# Side-chain preferences of a minibinder against a CarD-like/TRCF domain protein

The surface covered by the binder spanned helices, strands and loops of the target, a CarD-like/TRCF RNAP-interacting domain-containing protein from Candidatus Shapirobacteria. It combined aromatic and aliphatic patches with acidic and basic side chains.

Target sequence: MTNFKVGDYIVDFENIYLIYDEKDGFFFYHHLEGDKATSTSSLPVTNMIKSGFRHLINTQNIKEFFAELNKVLPDDSVFENKLIKESLYLNDPIKNALTLKFLYKNKKELGEKFLKSNQEIINNITNHLAKEISFVHKKPIATIQKQITDILSKK

Starting minibinder, 91 residues: MSFKERLLKEVLIPEEDKEIVKKQAEIMERLLKGEELEATPEEFKKLVKDAAIFQGFVLRFLMLDSSDKEARKYLEAVREAIKLFAEKANQ

Predicted complex (target, then binder):
Amino acid sequence: MTNFKVGDYIVDFENIYLIYDEKDGFFFYHHLEGDKATSTSSLPVTNMIKSGFRHLINTQNIKEFFAELNKVLPDDSVFENKLIKESLYLNDPIKNALTLKFLYKNKKELGEKFLKSNQEIINNITNHLAKEISFVHKKPIATIQKQITDILSKK
Amino acid sequence: MSFKERLLKEVLIPEEDKEIVKKQAEIMERLLKGEELEATPEEFKKLVKDAAIFQGFVLRFLMLDSSDKEARKYLEAVREAIKLFAEKANQ
């Protein structure tokens, strides 16, 4: 869904927010956690993807995310850094699942040579999605993190 | 290499957005130096949009390297700038 409205939960690469008002072509939104005294953030209603926003993952998206994680990559699949950049540009949960699978495959192939920078990307994507799923399902973030990593670690 | 250059090198940025990112990085440097911007409310409406786009690309950079101190500085700067520009856009 690309239309945003008051009452929607939205996310960027770091936080979950609630849109609480729309005025003069701007959405107004605030963090769902932390200090409520934080002043409002606002954004023109146009082109949310470039600004890094999307709707909070919903129950159907979560099912599709885990379905994608459980699909085995073809043995002849090739890891490309372009995949990482594209999935982070779109901030799409399904493409992020694919990126995680490729990174884990690369990790198994390289062993000790696996780059720490790619491990950081694994951690950041996992933590971002775990935070969203944790919010939707009302489960601890660590529980969701373990669920994701257990699937990715299977032979 | 400047943060602007590192951002343009490491993050996928569509060609039509590269000039926006360059200009917004320069504006953030000016704001970090304590400069004030003079603009009409209409001009601030465009600046809010462009700053939000820049924020999105800085956040993408932080997904690649979450501990980068300079990227965090620019993120904080652009978040404050968006608040300021939105306020001035509505005056």

All structures and outcomes described here were computed, and none was verified by experiment. Each mutant was made from and compared with the best design at that point, called the parent. Mutations always refer to the binder.

## 1. p.Gln55His + p.Arg60Phe + p.Arg79Asn

In helix 3, Gln55 grazed target Phe53, while Arg60 lay against target Phe13 and Tyr89 and hydrogen-bonded to the backbone of Ile49, Lys50 and Tyr89. Binder Arg79, in helix 4, formed salt bridges with target Asp12 and Glu14.

The mutant was strongly disfavored by the calculation. Phe60 met target Lys85, Leu88 and Tyr89 without hydrogen bonds, His55 made only marginal contacts, and Asn79 had no stable partner. Losing the polar interactions of both arginines probably contributed, although their effects were not separated.

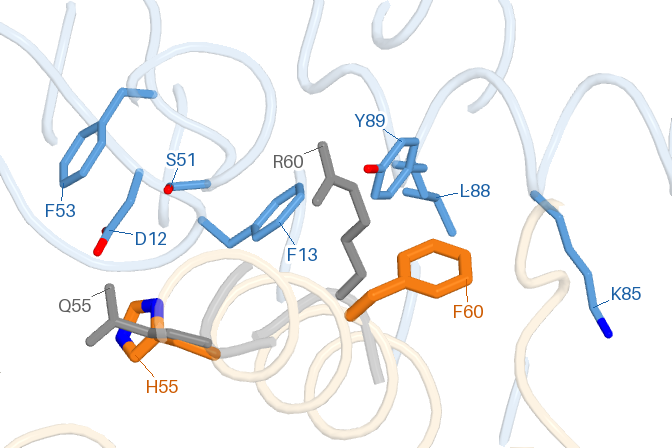
Close-up of p.Arg60Phe and p.Gln55His, with old side chains gray, new ones orange and target residues, including Asp12, Phe13 and Tyr89, blue. Here and below, any dashes link polar atoms that lie close in one sampled model; the discussion ignores those that don't recur across predictions.

## 2. p.Val48Ala

Val48, in helix 3, rested against target Phe26 and Pro44. With alanine, predicted affinity was higher, and this mutant became the parent.

Ala48 retained the Phe26 contact, while binder Ala52, Ile53 and Lys83 gained contacts with target Pro44, Asn47 and Ser41, respectively. Removing the branched side chain may have let helices 3 and 4 settle more closely onto the target.

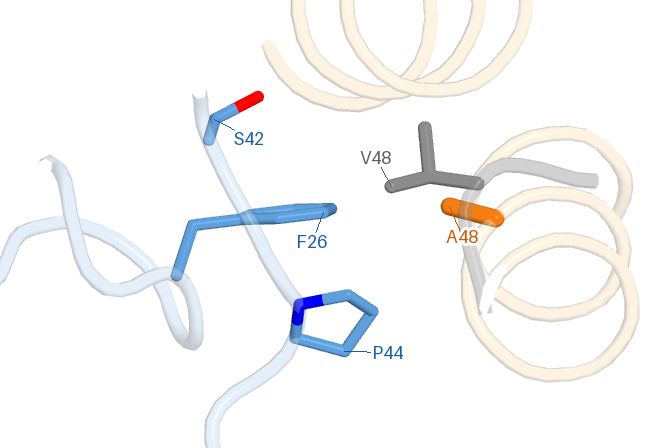
The p.Val48Ala site with target Phe26, Ser42 and Pro44.

## 3. p.Lys45Met + p.Phe57Tyr + p.Lys83Met

In helix 3, Lys45 scarcely reached target Asp24, and Phe57 contacted target Tyr89. Lys83, in helix 4, touched target Ser41 and hydrogen-bonded to the Thr40 backbone.

Predicted binding was essentially unchanged, and the parent was kept. Met45 reached target Phe26, Tyr57 stayed on target Tyr89, and Met83 lay against target Ser41 and Ser42. The added packing may have offset losses that included the Thr40 hydrogen bond and binder Arg79's salt bridge to target Glu14.

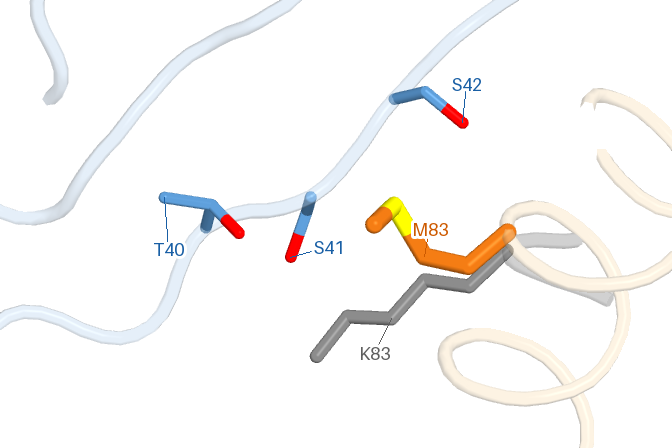
The p.Lys83Met site with target Thr40, Ser41 and Ser42.

## 4. p.Asp17Glu

Asp17, in helix 2, lay against target Lys50 and formed a salt bridge with it. The mutation was predicted to impair binding.

Glu17 only brushed target Lys50 and Tyr89, and neighboring binder Glu16 also lost its salt bridge to Lys50. Because charge was conserved, the extra methylene probably placed the carboxylate poorly for pairing with this lysine.

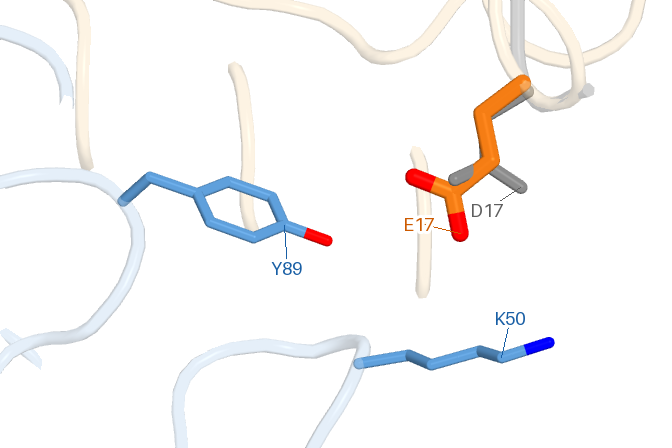
The p.Asp17Glu site with target Lys50 and Tyr89.

## 5. p.Lys45Pro + p.Ala48Ser + p.Lys49Glu

Along helix 3, Lys45 skimmed target Asp24, Ala48 touched target Phe26, and Lys49 rested on target Pro44. The calculation showed no clear preference, so the parent remained.

Pro45 had no stable contact, Ser48 kept its partner, and Glu49 added a hydrogen bond to target Thr46 while staying on Pro44. Binder Arg79 lost its bridge to target Glu14, so gains and losses may have balanced.

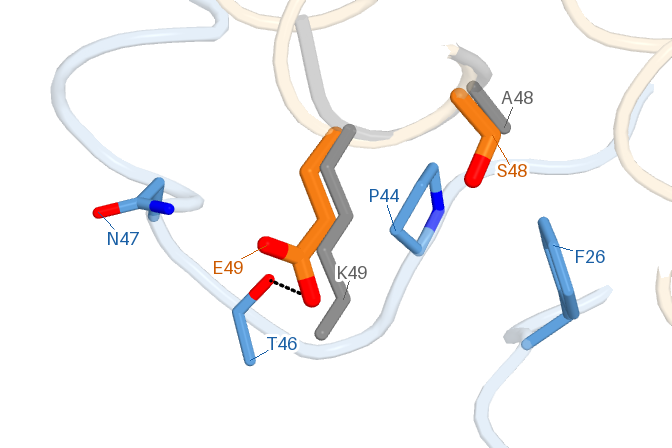
The p.Lys49Glu and p.Ala48Ser sites with target Phe26, Pro44, Thr46 and Asn47.

## 6. p.Lys73Glu

Lys73, in helix 4, made no persistent contact with the target. Reversing its charge left predicted affinity about the same, and the mutation was not retained. Glu73 also lacked a partner, which probably explained the tolerance.

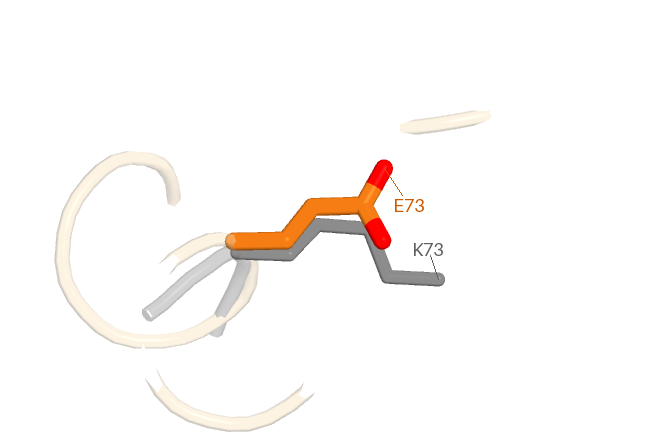
The p.Lys73Glu site, with no target residue close enough to be drawn.

## 7. p.Ala52Arg

Ala52, in helix 3, touched target Pro44 and hydrogen-bonded through its backbone to target Ser51. Arginine here was expected to hurt binding.

Arg52 kept the backbone bond, contacted target Leu43, and hydrogen-bonded to target Tyr29 and the Ser42 backbone. However, binder Ala48 lost target Phe26, and binder Leu59 and Arg79 both lost target Asp12. Accommodating the long side chain apparently cost more than its new bonds returned.

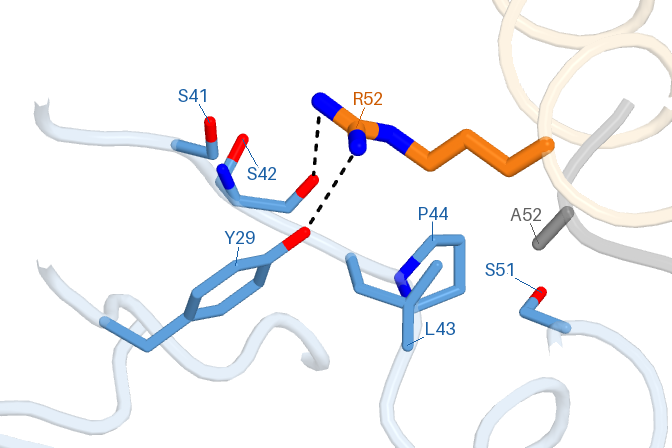
The p.Ala52Arg site with target Tyr29, Ser42, Leu43, Pro44 and Ser51.

## 8. p.Lys49Glu + p.Lys83Met + p.Ala86Gly

Lys49 contacted target Pro44, Lys83 engaged target Ser41 and the Thr40 backbone, and Ala86, in helix 4, sat against target Phe26. The combination was predicted to improve binding and became the parent.

Glu49 stayed on Pro44, Met83 kept Ser41 without the hydrogen bond, and Gly86 hardly reached Phe26. Binder Arg79 lost target Glu14, and binder Ala89 lost target Phe26. These contacts did not explain the gain. The first two mutations had each appeared in neutral combinations, but none of the three was tested alone.

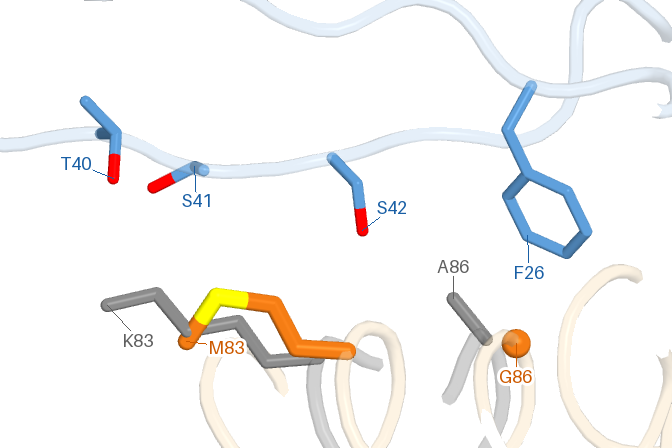
The p.Lys83Met and p.Ala86Gly sites with target Phe26, Thr40, Ser41 and Ser42.

## 9. p.Lys9Tyr + p.Ala52Arg + p.Leu64Phe

The backbone of Lys9, in helix 1, hydrogen-bonded to target Lys85. Ala52 engaged target Pro44 and Ser51, and Leu64, at the end of helix 3, nestled against target Leu88 and Ile121.

Predicted affinity was far lower. Tyr9 preserved the backbone bond, and Phe64 added target Ile84 to its contacts. Arg52 again reached target Ser42 and Leu43, while binder Ala48 and Leu59 lost target Phe26 and Asp12, respectively. The recurring pattern implicated arginine, although either aromatic residue could have added to the penalty.

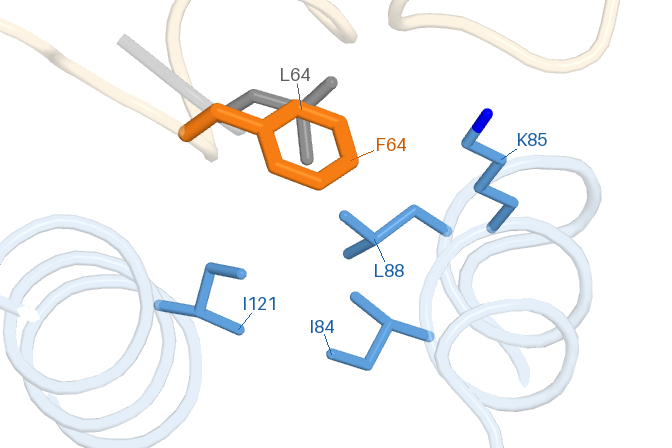
The p.Leu64Phe site with target Ile84, Lys85, Leu88 and Ile121.

## 10. p.Glu16Ile + p.Glu49Arg + p.Leu64Gly

Glu16, in helix 2, formed a salt bridge with target Lys50, Glu49 touched target Pro44, and Leu64 contacted target Leu88 and Ile121. Together, the mutations were predicted to diminish binding greatly.

All three new residues made only glancing contacts. Isoleucine could not pair with lysine, and glycine offered no side chain to the hydrophobic patch. Weakening several sites at once was the likely cause, with no single mutation isolated.

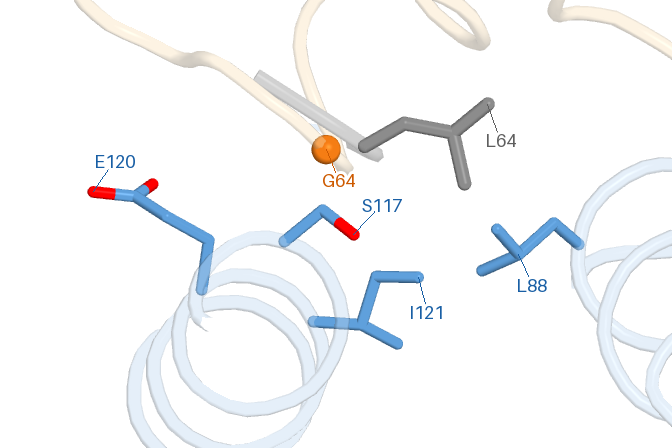
The p.Leu64Gly site with target Leu88, Ser117, Glu120 and Ile121.

## 11. p.Glu26Asp

Binder Glu26, in helix 2, had no stable partner on the target. Shortening it made little difference to the calculation, and the parent stood. Asp26 likewise stayed out of contact, consistent with a conservative change outside the interface.

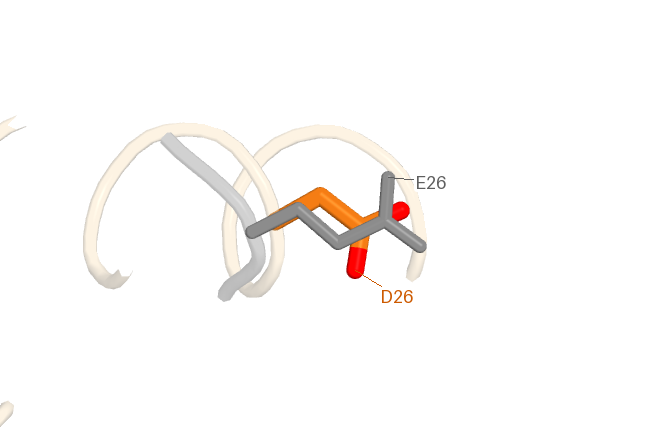
The p.Glu26Asp site, with no target residue near enough to be shown.

## 12. p.Pro14Tyr

Pro14, in the loop between helices 1 and 2, leaned on target Tyr89. Predicted binding was comparable with tyrosine, which was not carried forward. Tyr14 kept that contact, and binder Ile53 gained one with target Lys50. Either ring seemed able to supply a suitable nonpolar surface.

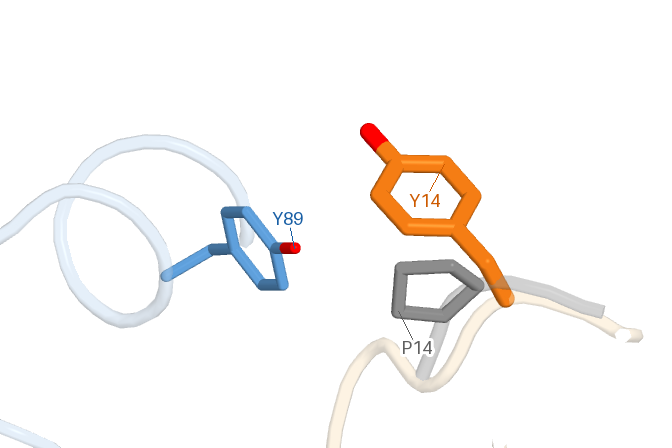
The p.Pro14Tyr site with target Tyr89.

## 13. p.Ser66Thr

Ser66, in the loop after helix 3, hydrogen-bonded to target Glu120 through both backbone and side chain. The mutation was expected neither to help nor to hurt, and the parent was kept. Thr66 retained the backbone bond while its hydroxyl bonded to target Asn124, plausibly an even exchange.

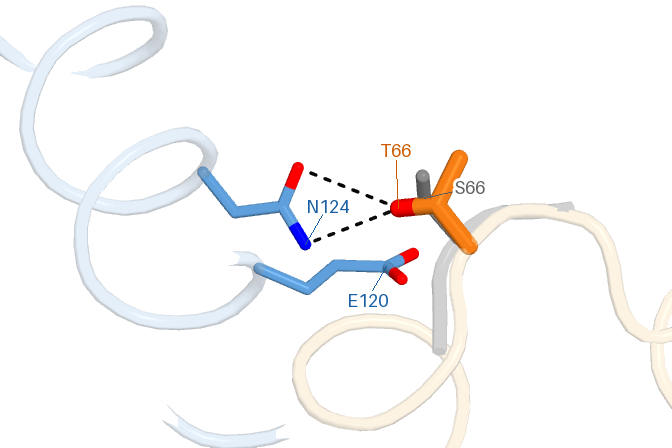
The p.Ser66Thr site with target Glu120 and Asn124.

## 14. p.Arg60Tyr + p.Met63Leu + p.Leu64His

Arg60 contacted target Phe13, Leu88 and Tyr89 and hydrogen-bonded to the backbone of target Ile49, Lys50, Leu88 and Tyr89. Further along helix 3, Met63 touched target Phe13, Leu88, Asn124 and Ile125, and Leu64 met target Leu88 and Ile121.

The calculation disfavored this mutant by a wide margin. Tyr60 kept the nonpolar contacts but hydrogen-bonded only to the backbone of target Lys85. Leu63 lost target Ile125, His64 lost target Leu88, and binder Leu12 and Pro14 left target Tyr89. Disruption of both the arginine network and the adjoining hydrophobic packing probably contributed.

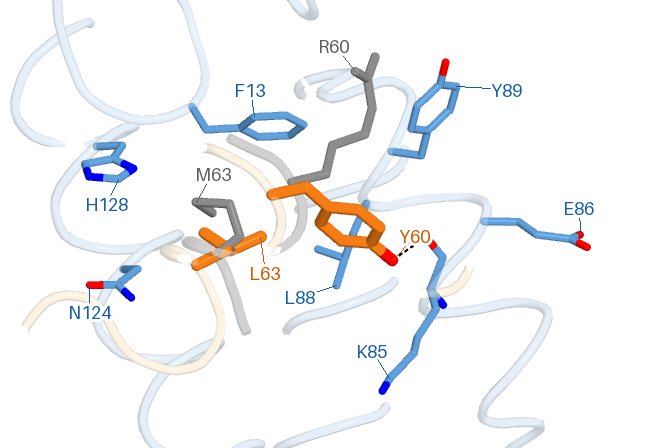
The p.Arg60Tyr and p.Met63Leu sites with target residues including Phe13, Lys85, Leu88, Tyr89 and Asn124.

## 15. p.Ala48Phe

Ala48, in helix 3, touched target Phe26. With phenylalanine, predicted affinity was lower.

Phe48 spread across target Phe26, Ser42, Leu43 and Pro44, while binder Asn90 lost target Asp24. Despite its broader contact, the ring may have hindered close seating of the binder, consistent with the earlier preference for alanine over valine and the tolerance of serine in combination.

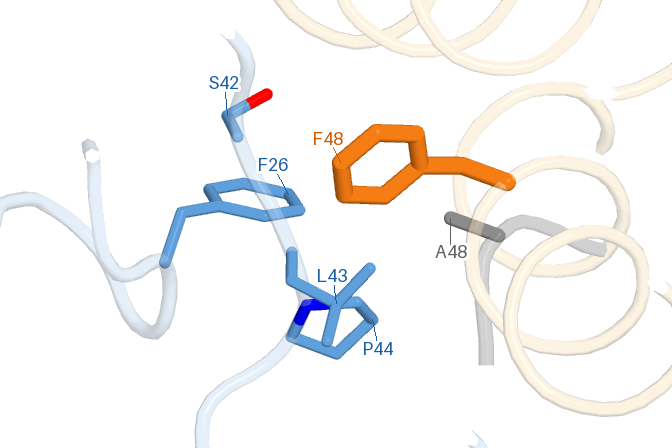
The p.Ala48Phe site with target Phe26, Ser42, Leu43 and Pro44.

## The resulting design and the target's preferences

Mutant 8 was the best design overall. It carried p.Val48Ala + p.Lys49Glu + p.Lys83Met + p.Ala86Gly and was strongly favored over the start by the calculation.

Final sequence: MSFKERLLKEVLIPEEDKEIVKKQAEIMERLLKGEELEATPEEFKKLAEDAAIFQGFVLRFLMLDSSDKEARKYLEAVREAIMLFGEKANQ

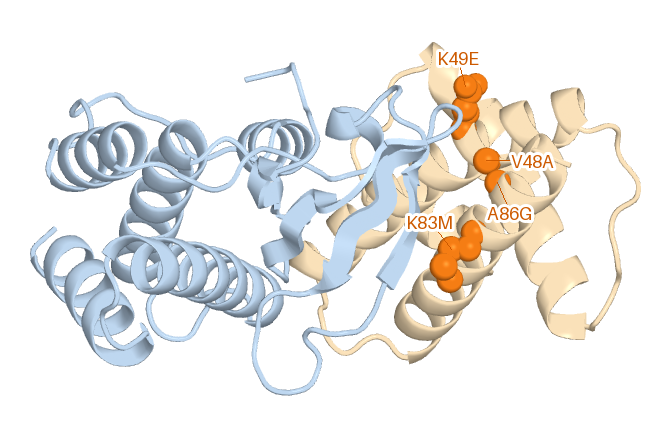
The final complex, with the target pale blue, the binder pale orange and side chains that differ from the start as orange spheres.

The predictions favored an interface centered on binder helix 3. Arg60 offered both packing and hydrogen bonds to the target backbone, while hydrophobic Met63 and Leu64 covered the patch around target Phe13, Leu88 and Ile121. Every mutant altering these binder residues fared far worse, although each carried several mutations. Complementary charges flanked this center: binder Glu16 and Asp17 paired with target Lys50, with the shorter aspartate preferred at 17, and binder Arg72 and Arg79 paired with target Glu14 and Asp12.

Near target Phe26 and Pro44, the predictions favored small side chains at binder positions 48 and 52. Binder Glu49, Met83 and Gly86 were favored as a set, and positions 14, 26, 66 and 73 tolerated the substitutions tried. The calculation argued against bulk at 48 or 52, even when it added contacts, and against combinations that put an aromatic ring in place of Arg60 or removed the side chain of Leu64.